# Reading a nanobody interface on XapR, swap by swap

An aspartate, flanked in its loop by an arginine and a glutamate, marks a charged site on XapR, a DNA-binding transcriptional activator from Escherichia coli. Here a nanobody is modelled against that site. All structures and effects on binding come from computational prediction, not measurement.

Target sequence: MPGSGEWRQNHRTGFTSLRLHESAFLVAMPEEHHLSSFSTVPLEALRDEYFVTMPPVYTDWDFLQRVCQQVGFSPVVIREVNEPQTVLAMVSMGIGITLIADSYAQMNWPGVIFRPLKQRIPADLYCL

Starting nanobody: QVQLQESGGGLVQSGGSLRLSCAASRNISDFTGMGWYRQAPGNQRELVASIRRSDFIHYVDSVKGRFTISRDIAENTVYLQMNSLNPEDTAVYYCKGSLYERGRYRYYWGKGTQVTVSS

Here is the predicted structure of the unmutated complex.
Amino acid sequence: MPGSGEWRQNHRTGFTSLRLHESAFLVAMPEEHHLSSFSTVPLEALRDEYFVTMPPVYTDWDFLQRVCQQVGFSPVVIREVNEPQTVLAMVSMGIGITLIADSYAQMNWPGVIFRPLKQRIPADLYCL
Amino acid sequence: QVQLQESGGGLVQSGGSLRLSCAASRNISDFTGMGWYRQAPGNQRELVASIRRSDFIHYVDSVKGRFTISRDIAENTVYLQMNSLNPEDTAVYYCKGSLYERGRYRYYWGKGTQVTVSS
């Protein structure tokens, strides 16, 4: 399903790379968040939310901001933290929501709900 | 402390209309979103309609075209206009508000208002 954006991540390394698997971003939110009632979440529904993010090595946030701008909003980032486990801990505490690769939903994260987006946004990872 | 107070429920015949109101004890423009949920006996509470601070509106399929969510900032109230009611709409209806303050999401529910649709 992903369009041309999938290869933008490949350009960032400057190294020969091998695509490990296809993945997509999910929205991770606190358990009682009202968007947890959606089976899929339209990206524009995130307009009023507060985001916790990670450094570019984990998430291409510039790309995600551009995608959000295409549906008419700029995400409000209230915190950037060093690693995915810390992001999800903060989400479980109600500090914010995040966009994160679907591989992280494979584990049990108490207090965190994962939902797919209506728009599929590729989150491909590459091995150097 | 935030309180949400629903009103406007009652008994109505099939095909009829009701308008629910949810008055908030604080400025509803502060909420990141507000919504209506319902719970029929023996069922889980389910979303009916929501309205975001940005005016993004969502309805579940079963109420699309029959229900309208709106808000009035000056009256500090969220509404649910329910038209073409049928017995499957019978439930307790709850207002929910979401705030982001002091660095966290916080959620508030009203006590609910009964809607009963007779055949």

Numbering runs sequentially along each chain, not by an antibody scheme. At the start, the binder's CDR2 loop meets that aspartate, D48, while CDR3 reaches target E32, H33, E49, Y50 and the stretch from M93 to I97. Each variant is built on the running best and compared with it.

## T32V and F56Y

What follows when CDR1 gives up a hydroxyl and CDR2 gains one?

Result: The pair is predicted to strengthen binding and is carried forward. Binder T32 only grazed target D48 and Y50, whereas V32 rests against H34 and D48. Binder Y56 keeps the phenylalanine's contacts with target P42, E44 and A45. Elsewhere, binder S98 gains packing and a hydrogen bond with target H34, while binder R53 loses its backbone hydrogen bond to D48. A closer fit around H34 may explain the gain, but neither swap is isolated.

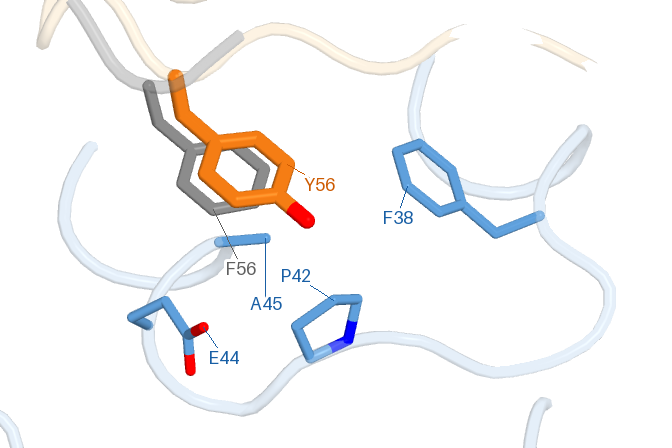
Binder F56Y beside target F38, P42, E44 and A45, with the old side chain gray, the new one orange and target residues blue. The close-ups each come from a single predicted structure, whose polar contacts are dashed; the text counts only contacts that most of the models share.

## I28V and R53K

Do conservative swaps in CDR1 and CDR2 make a difference?

Result: This variant is a better predicted binder and becomes the running best. Binder position 28 has no lasting target contact with either side chain. R53 hydrogen-bonded to target Y50, while K53 merely brushes D48, and binder Y56 loses its contact with target P42. These contacts do not explain the improvement.

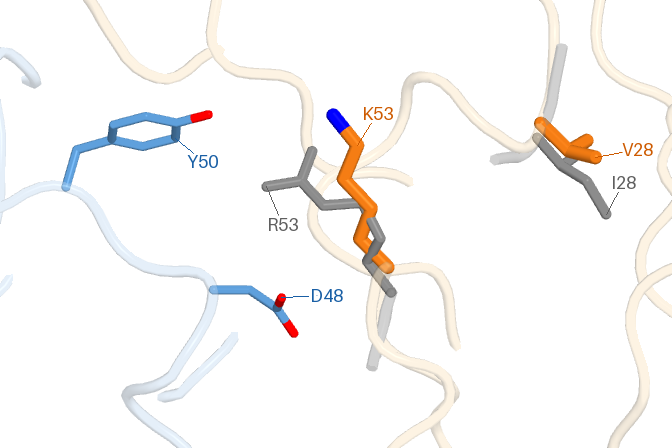
Binder R53K and I28V, with target D48 and Y50.

## Y107L

How does leucine fare in place of this CDR3 tyrosine?

Result: The swap is predicted to weaken binding, so Y107 stays. The tyrosine lay against target E32 and H33 and hydrogen-bonded to H33. Leucine retains only the E32 contact. Having neither a flat ring nor a polar group, it seems less suited to the histidine.

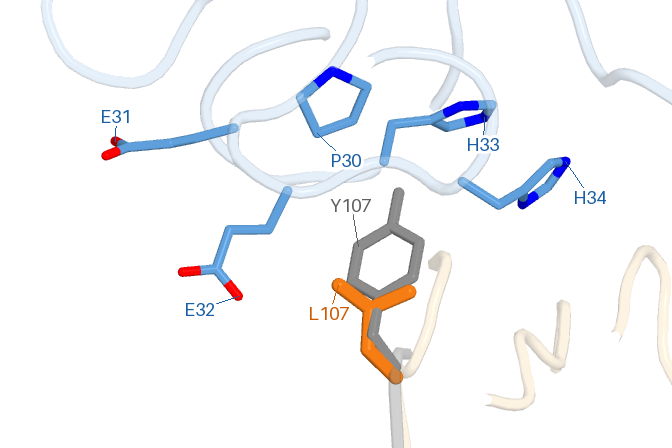
Binder Y107L near target P30, E32, H33 and H34.

## K53R and Y107H

What if arginine returns to CDR2 while histidine takes position 107?

Result: The combination is computed to be unfavorable and is dropped. Binder R53 trades the lysine's faint contact with target D48 for a hydrogen bond to Y50. Binder H107 still lies against target E32 and H33, but its hydrogen bond moves from H33 to the E32 backbone. That shift may be the cost, although the two swaps cannot be separated here.

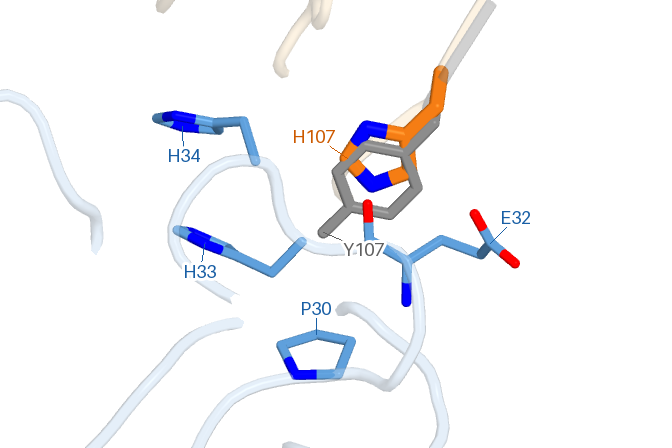
Binder Y107H with target P30, E32, H33 and H34.

## R52H and Y56V

How does CDR2 respond to two shorter side chains?

Result: This is a poorer predicted binder, and the running best stands. Binder R52 formed a salt bridge with target E49 and hydrogen bonds to H34 and the A45 backbone. H52 instead leans on target L35. Binder V56 keeps target A45 but loses E44, and binder Y107 loses its hydrogen bond to H33. Any of these losses could contribute.

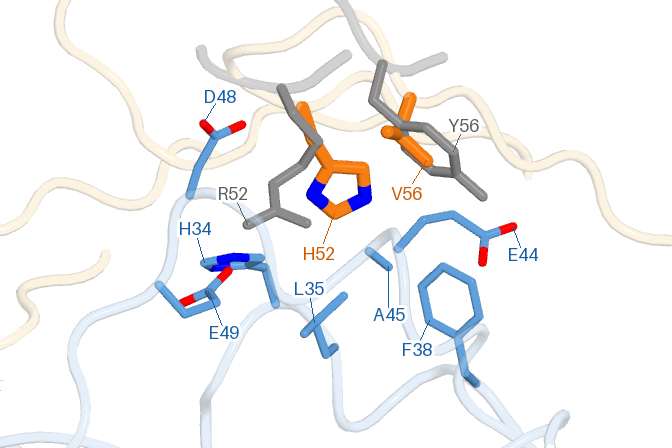
Binder R52H and Y56V among target H34, L35, E44, A45 and E49.

## R52S

What happens when the same arginine becomes serine?

Result: Serine is predicted to be advantageous and joins the running best. The arginine's bonds to target H34, A45 and E49 give way to a hydrogen bond with D48. Binder K53 gains a backbone hydrogen bond to D48, and framework L47 reaches target F38, though binder S54 loses contact with target R47. A small hydroxyl-bearing residue may let CDR2 settle around the aspartate, outweighing the lost salt bridge.

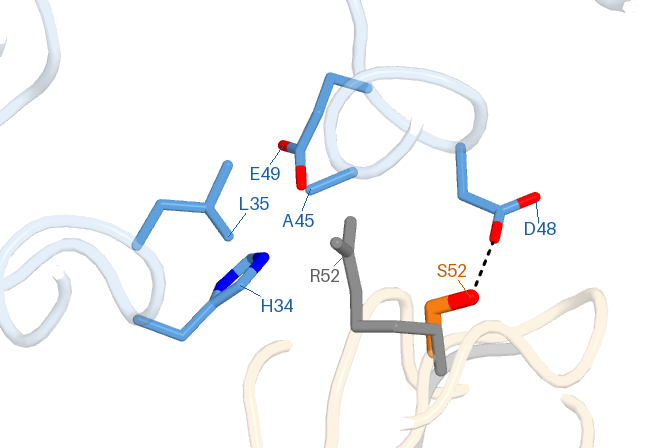
Binder R52S beside target H34, A45, D48 and E49.

## Y56F and Y105T

What comes of replacing one tyrosine in CDR2 and another in CDR3?

Result: The pair is predicted to be severely damaging and is discarded. The complex cannot be modelled reliably, so the new contacts are unknown. Previously, binder Y56 touched target E44 and A45, while Y105 nestled against target H33, G96 and I97 and hydrogen-bonded to E49 and the backbones of Y50 and G94. Since the starting design accommodated F56, Y105T is the likelier cause.

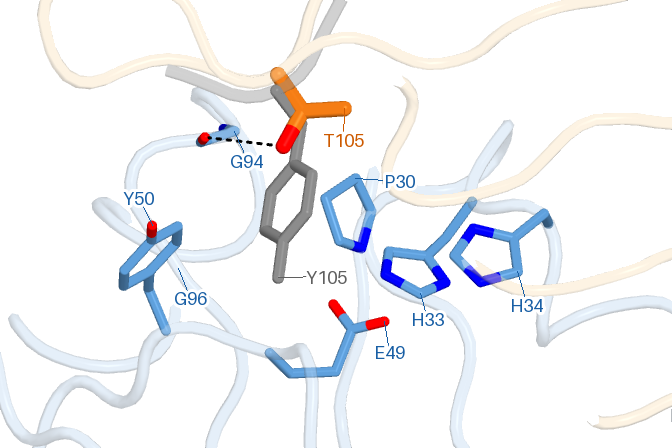
Binder Y105T with target H33, E49, Y50, G94 and G96.

## S52I and K53Y

How do isoleucine and tyrosine fare side by side in CDR2?

Result: Predicted binding is far weaker, and neither swap is kept. Binder S52 and the K53 backbone both hydrogen-bonded to target D48, but the variant finds no trustworthy placement. Isoleucine lacks the serine's hydroxyl, and two bulky neighbors may crowd the aspartate, though their separate effects are unknown.

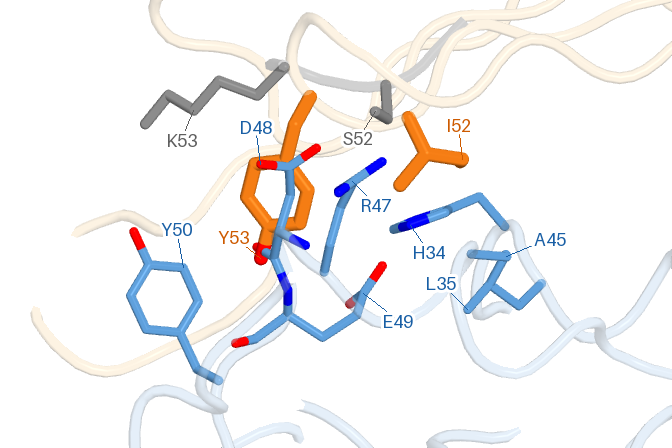
Binder S52I and K53Y laid onto the earlier design's pose, near target H34, R47, D48, E49 and Y50.

## S54N and Y100R

What is the effect of an amide in CDR2 and an extra positive charge in CDR3?

Result: Together they are computed to be highly unfavorable and are set aside. Binder N54 preserves the serine's hydrogen bonds to target D48 and adds packing there. Binder R100 still touches target Y50 and bonds to the I95 backbone, but loses the tyrosine's packing against I95. Framework Y37 also lets go of target S37, and binder K53 loses its backbone bond to D48. Uncovering nonpolar I95 is a plausible cost, but N54 may share the blame.

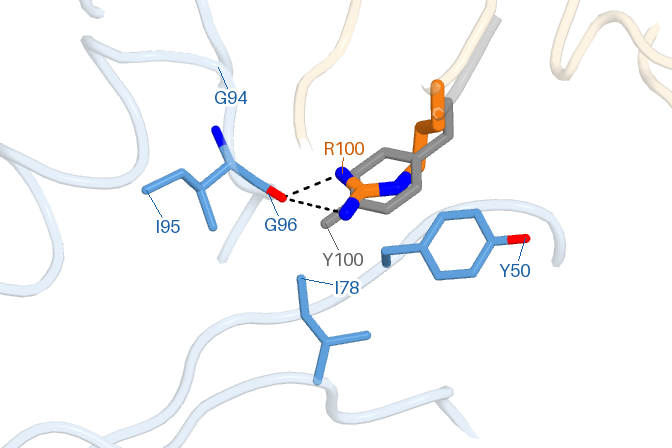
Binder Y100R beside target Y50, I78 and I95.

## K53N and Y107I

How does the design fare with asparagine at 53 and isoleucine at 107?

Result: It is a much poorer predicted binder, so the running best is unchanged. Binder N53 scarcely reaches target D48, where lysine both packed and made a backbone hydrogen bond. Binder I107 keeps target E32 but loses P30 and H33. This echoes Y107L, and loosening CDR2 at the same time may deepen the loss.

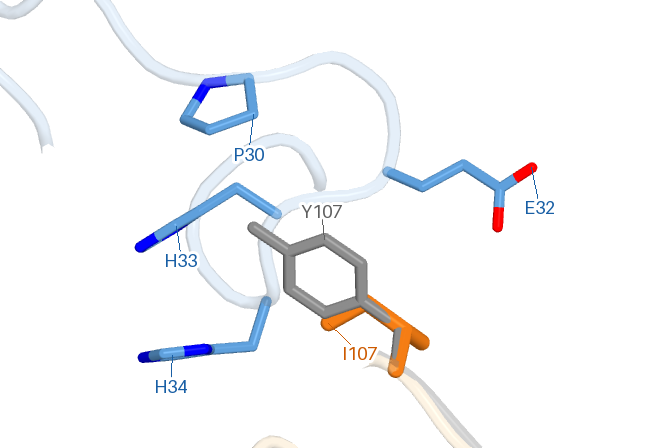
Binder Y107I near target P30, E32, H33 and H34.

## G33A and Y56G

What if CDR1 gains a methyl group while CDR2 sheds a whole side chain?

Result: The pair is predicted to be tolerated, with no clear gain, and is not adopted. Binder A33 presses on target H34, which glycine only skimmed, while G56 gives up target E44 and A45. Binder S54 regains target R47, but Y37 loses target S37 and Y107 its hydrogen bond to H33. Either the ring at 56 matters little, or gains and losses cancel.

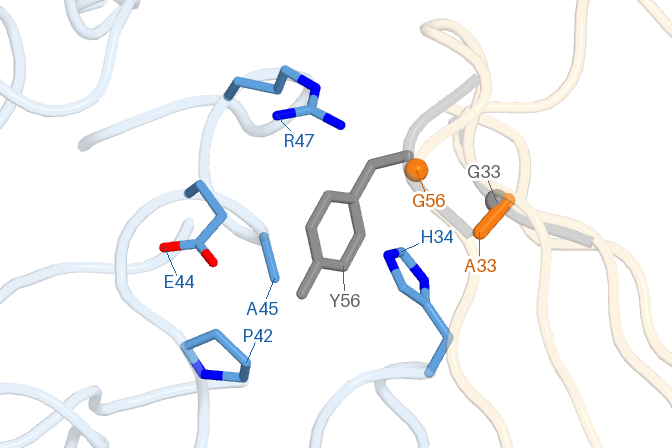
Binder Y56G and G33A with target H34, E44, A45 and R47.

## K53R

What does arginine do at 53 on its own, now that serine is next door?

Result: Predicted binding is essentially unchanged, and K53 remains. Arginine keeps the lysine's packing and backbone hydrogen bond with target D48 and adds a hydrogen bond to Y50, while framework Y37 loses its packing against target S37. Either residue can supply a backbone bond, which may be why they are interchangeable here.

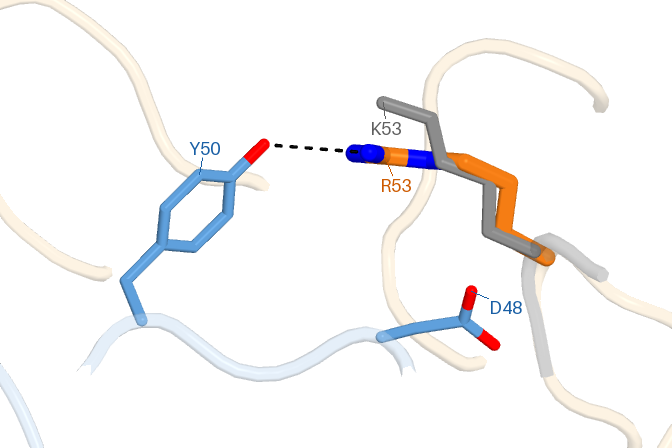
Binder K53R beside target D48 and Y50.

## Y105H

How does a different aromatic ring behave at this CDR3 position?

Result: Histidine is predicted to weaken binding sharply and is rejected. It keeps contact with target H33 and G96 and the backbone pairing with G94, even adding a hydrogen bond to the G94 backbone. However, it loses the tyrosine's packing against I97 and its bonds to E49 and the Y50 backbone. Binder Y37 and Y107 also lose their hydrogen bonds to the target. The smaller ring probably cannot reach where the tyrosine's hydroxyl sat.

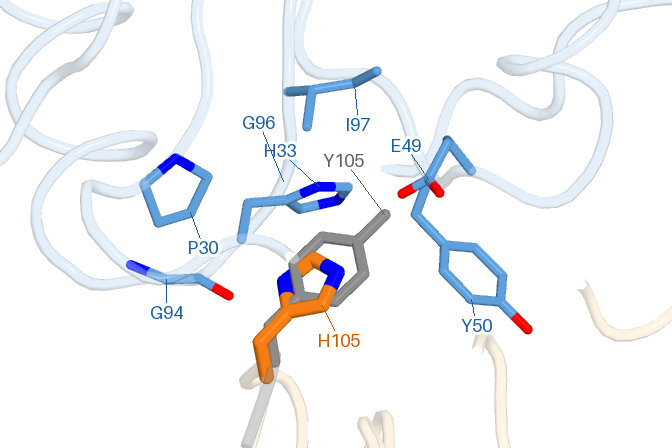
Binder Y105H among target H33, E49, Y50, G94, G96 and I97.

## S52R and Y105N

What happens when arginine returns to 52 and asparagine occupies 105?

Result: The variant is computed to be strongly unfavorable and goes no further. No dependable arrangement of the complex emerges. The swaps remove the serine that bonded to target D48 and the tyrosine that spanned target H33, E49 and I97. Earlier running bests carried R52, so suspicion falls mainly on Y105N.

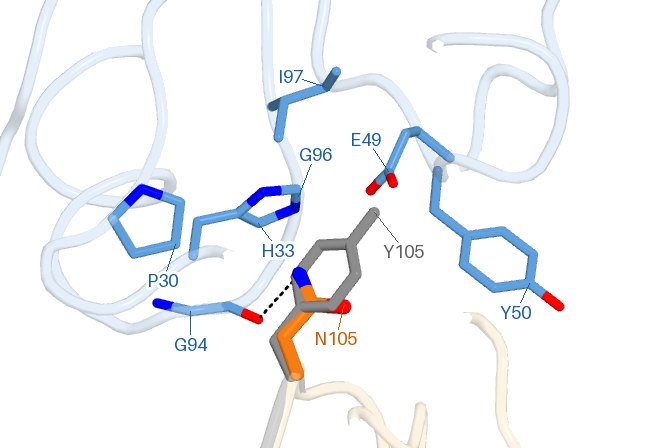
Binder Y105N with target H33, E49, Y50 and I97.

## K96Q

Does removing a positive charge at the base of CDR3 matter?

Result: Glutamine is predicted to be tolerated but offers no advantage, so K96 stays. The lysine's hydrogen bond to the backbone of target E32 disappears, and Q96 only grazes target H34. Binder S54 gains a hydrogen bond to target R47. The lysine's bond appears either minor or readily offset.

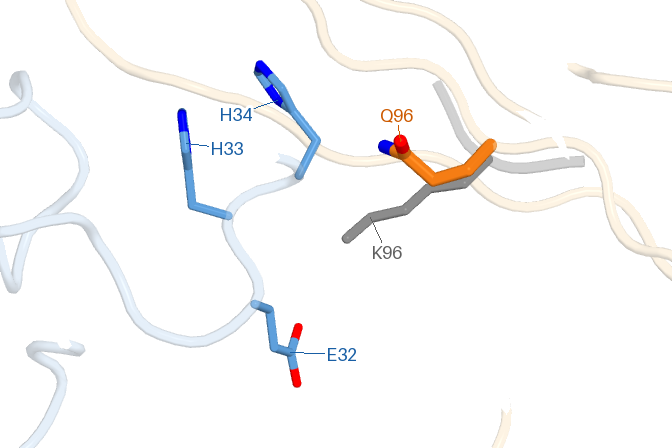
Binder K96Q near target E32, H33 and H34.

## H58T and Y105H

What results when threonine in CDR2 accompanies histidine at 105?

Result: This is a far poorer predicted binder than the running best and is not retained. Binder T58 touches target F38, as H58 did. Binder H105 holds on to target H33 and G94 but loses E49, Y50, G96 and I97. Binder Y37, K53 and S98 also lose interactions. Y105H alone produces a large drop, so the effect of H58T remains unclear.

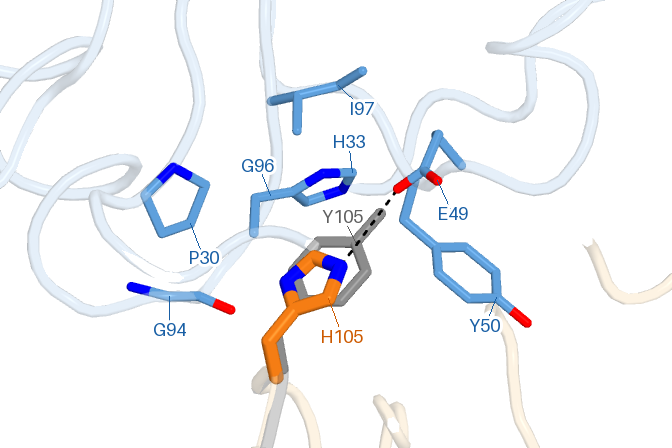
Binder Y105H beside target H33, E49, Y50, G94, G96 and I97.

## The overall best

The best design is the variant that introduces R52S, which also carries I28V, T32V, R53K and F56Y. It is a far better predicted binder than the starting nanobody, and its interface is modelled with confidence.

Final sequence: QVQLQESGGGLVQSGGSLRLSCAASRNVSDFVGMGWYRQAPGNQRELVASISKSDYIHYVDSVKGRFTISRDIAENTVYLQMNSLNPEDTAVYYCKGSLYERGRYRYYWGKGTQVTVSS

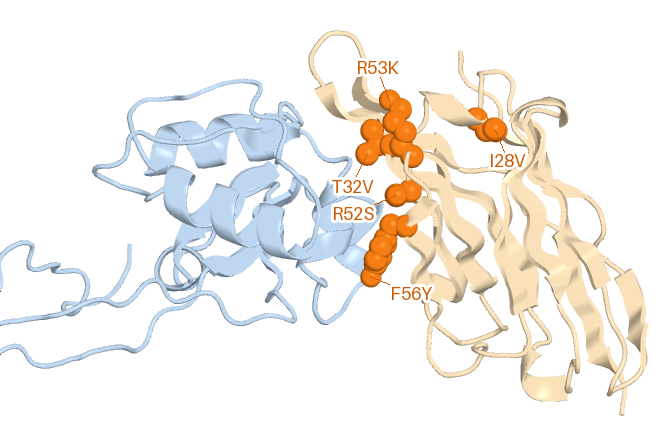
The whole final complex, with the target pale blue, the binder pale orange and side chains that differ from the start as orange spheres.

## What XapR wants from a binder

In CDR3, the predictions favor tyrosines that combine packing with hydrogen bonding. Binder Y105 is the clearest case, linking target H33, G96 and I97 with E49 and the Y50 backbone. Y107 suits target E32 and H33. Y100 covers target Y50 and I95, though its support comes only from a paired swap.

In CDR2, they favor hydrogen bonds around target D48, supplied by a small serine at 52, the backbone of lysine or arginine at 53, and serine at 54. Binder V32 and S98 add contacts with target H34, while positions 56 and 96 appear more forgiving.

The predictions argue against shorter side chains at 105 and aliphatic ones at 107. Less directly, they discourage arginine at 100 and a bulky, uncharged pair at 52 and 53. At this site, a close fit seems to count for more than an extra charge.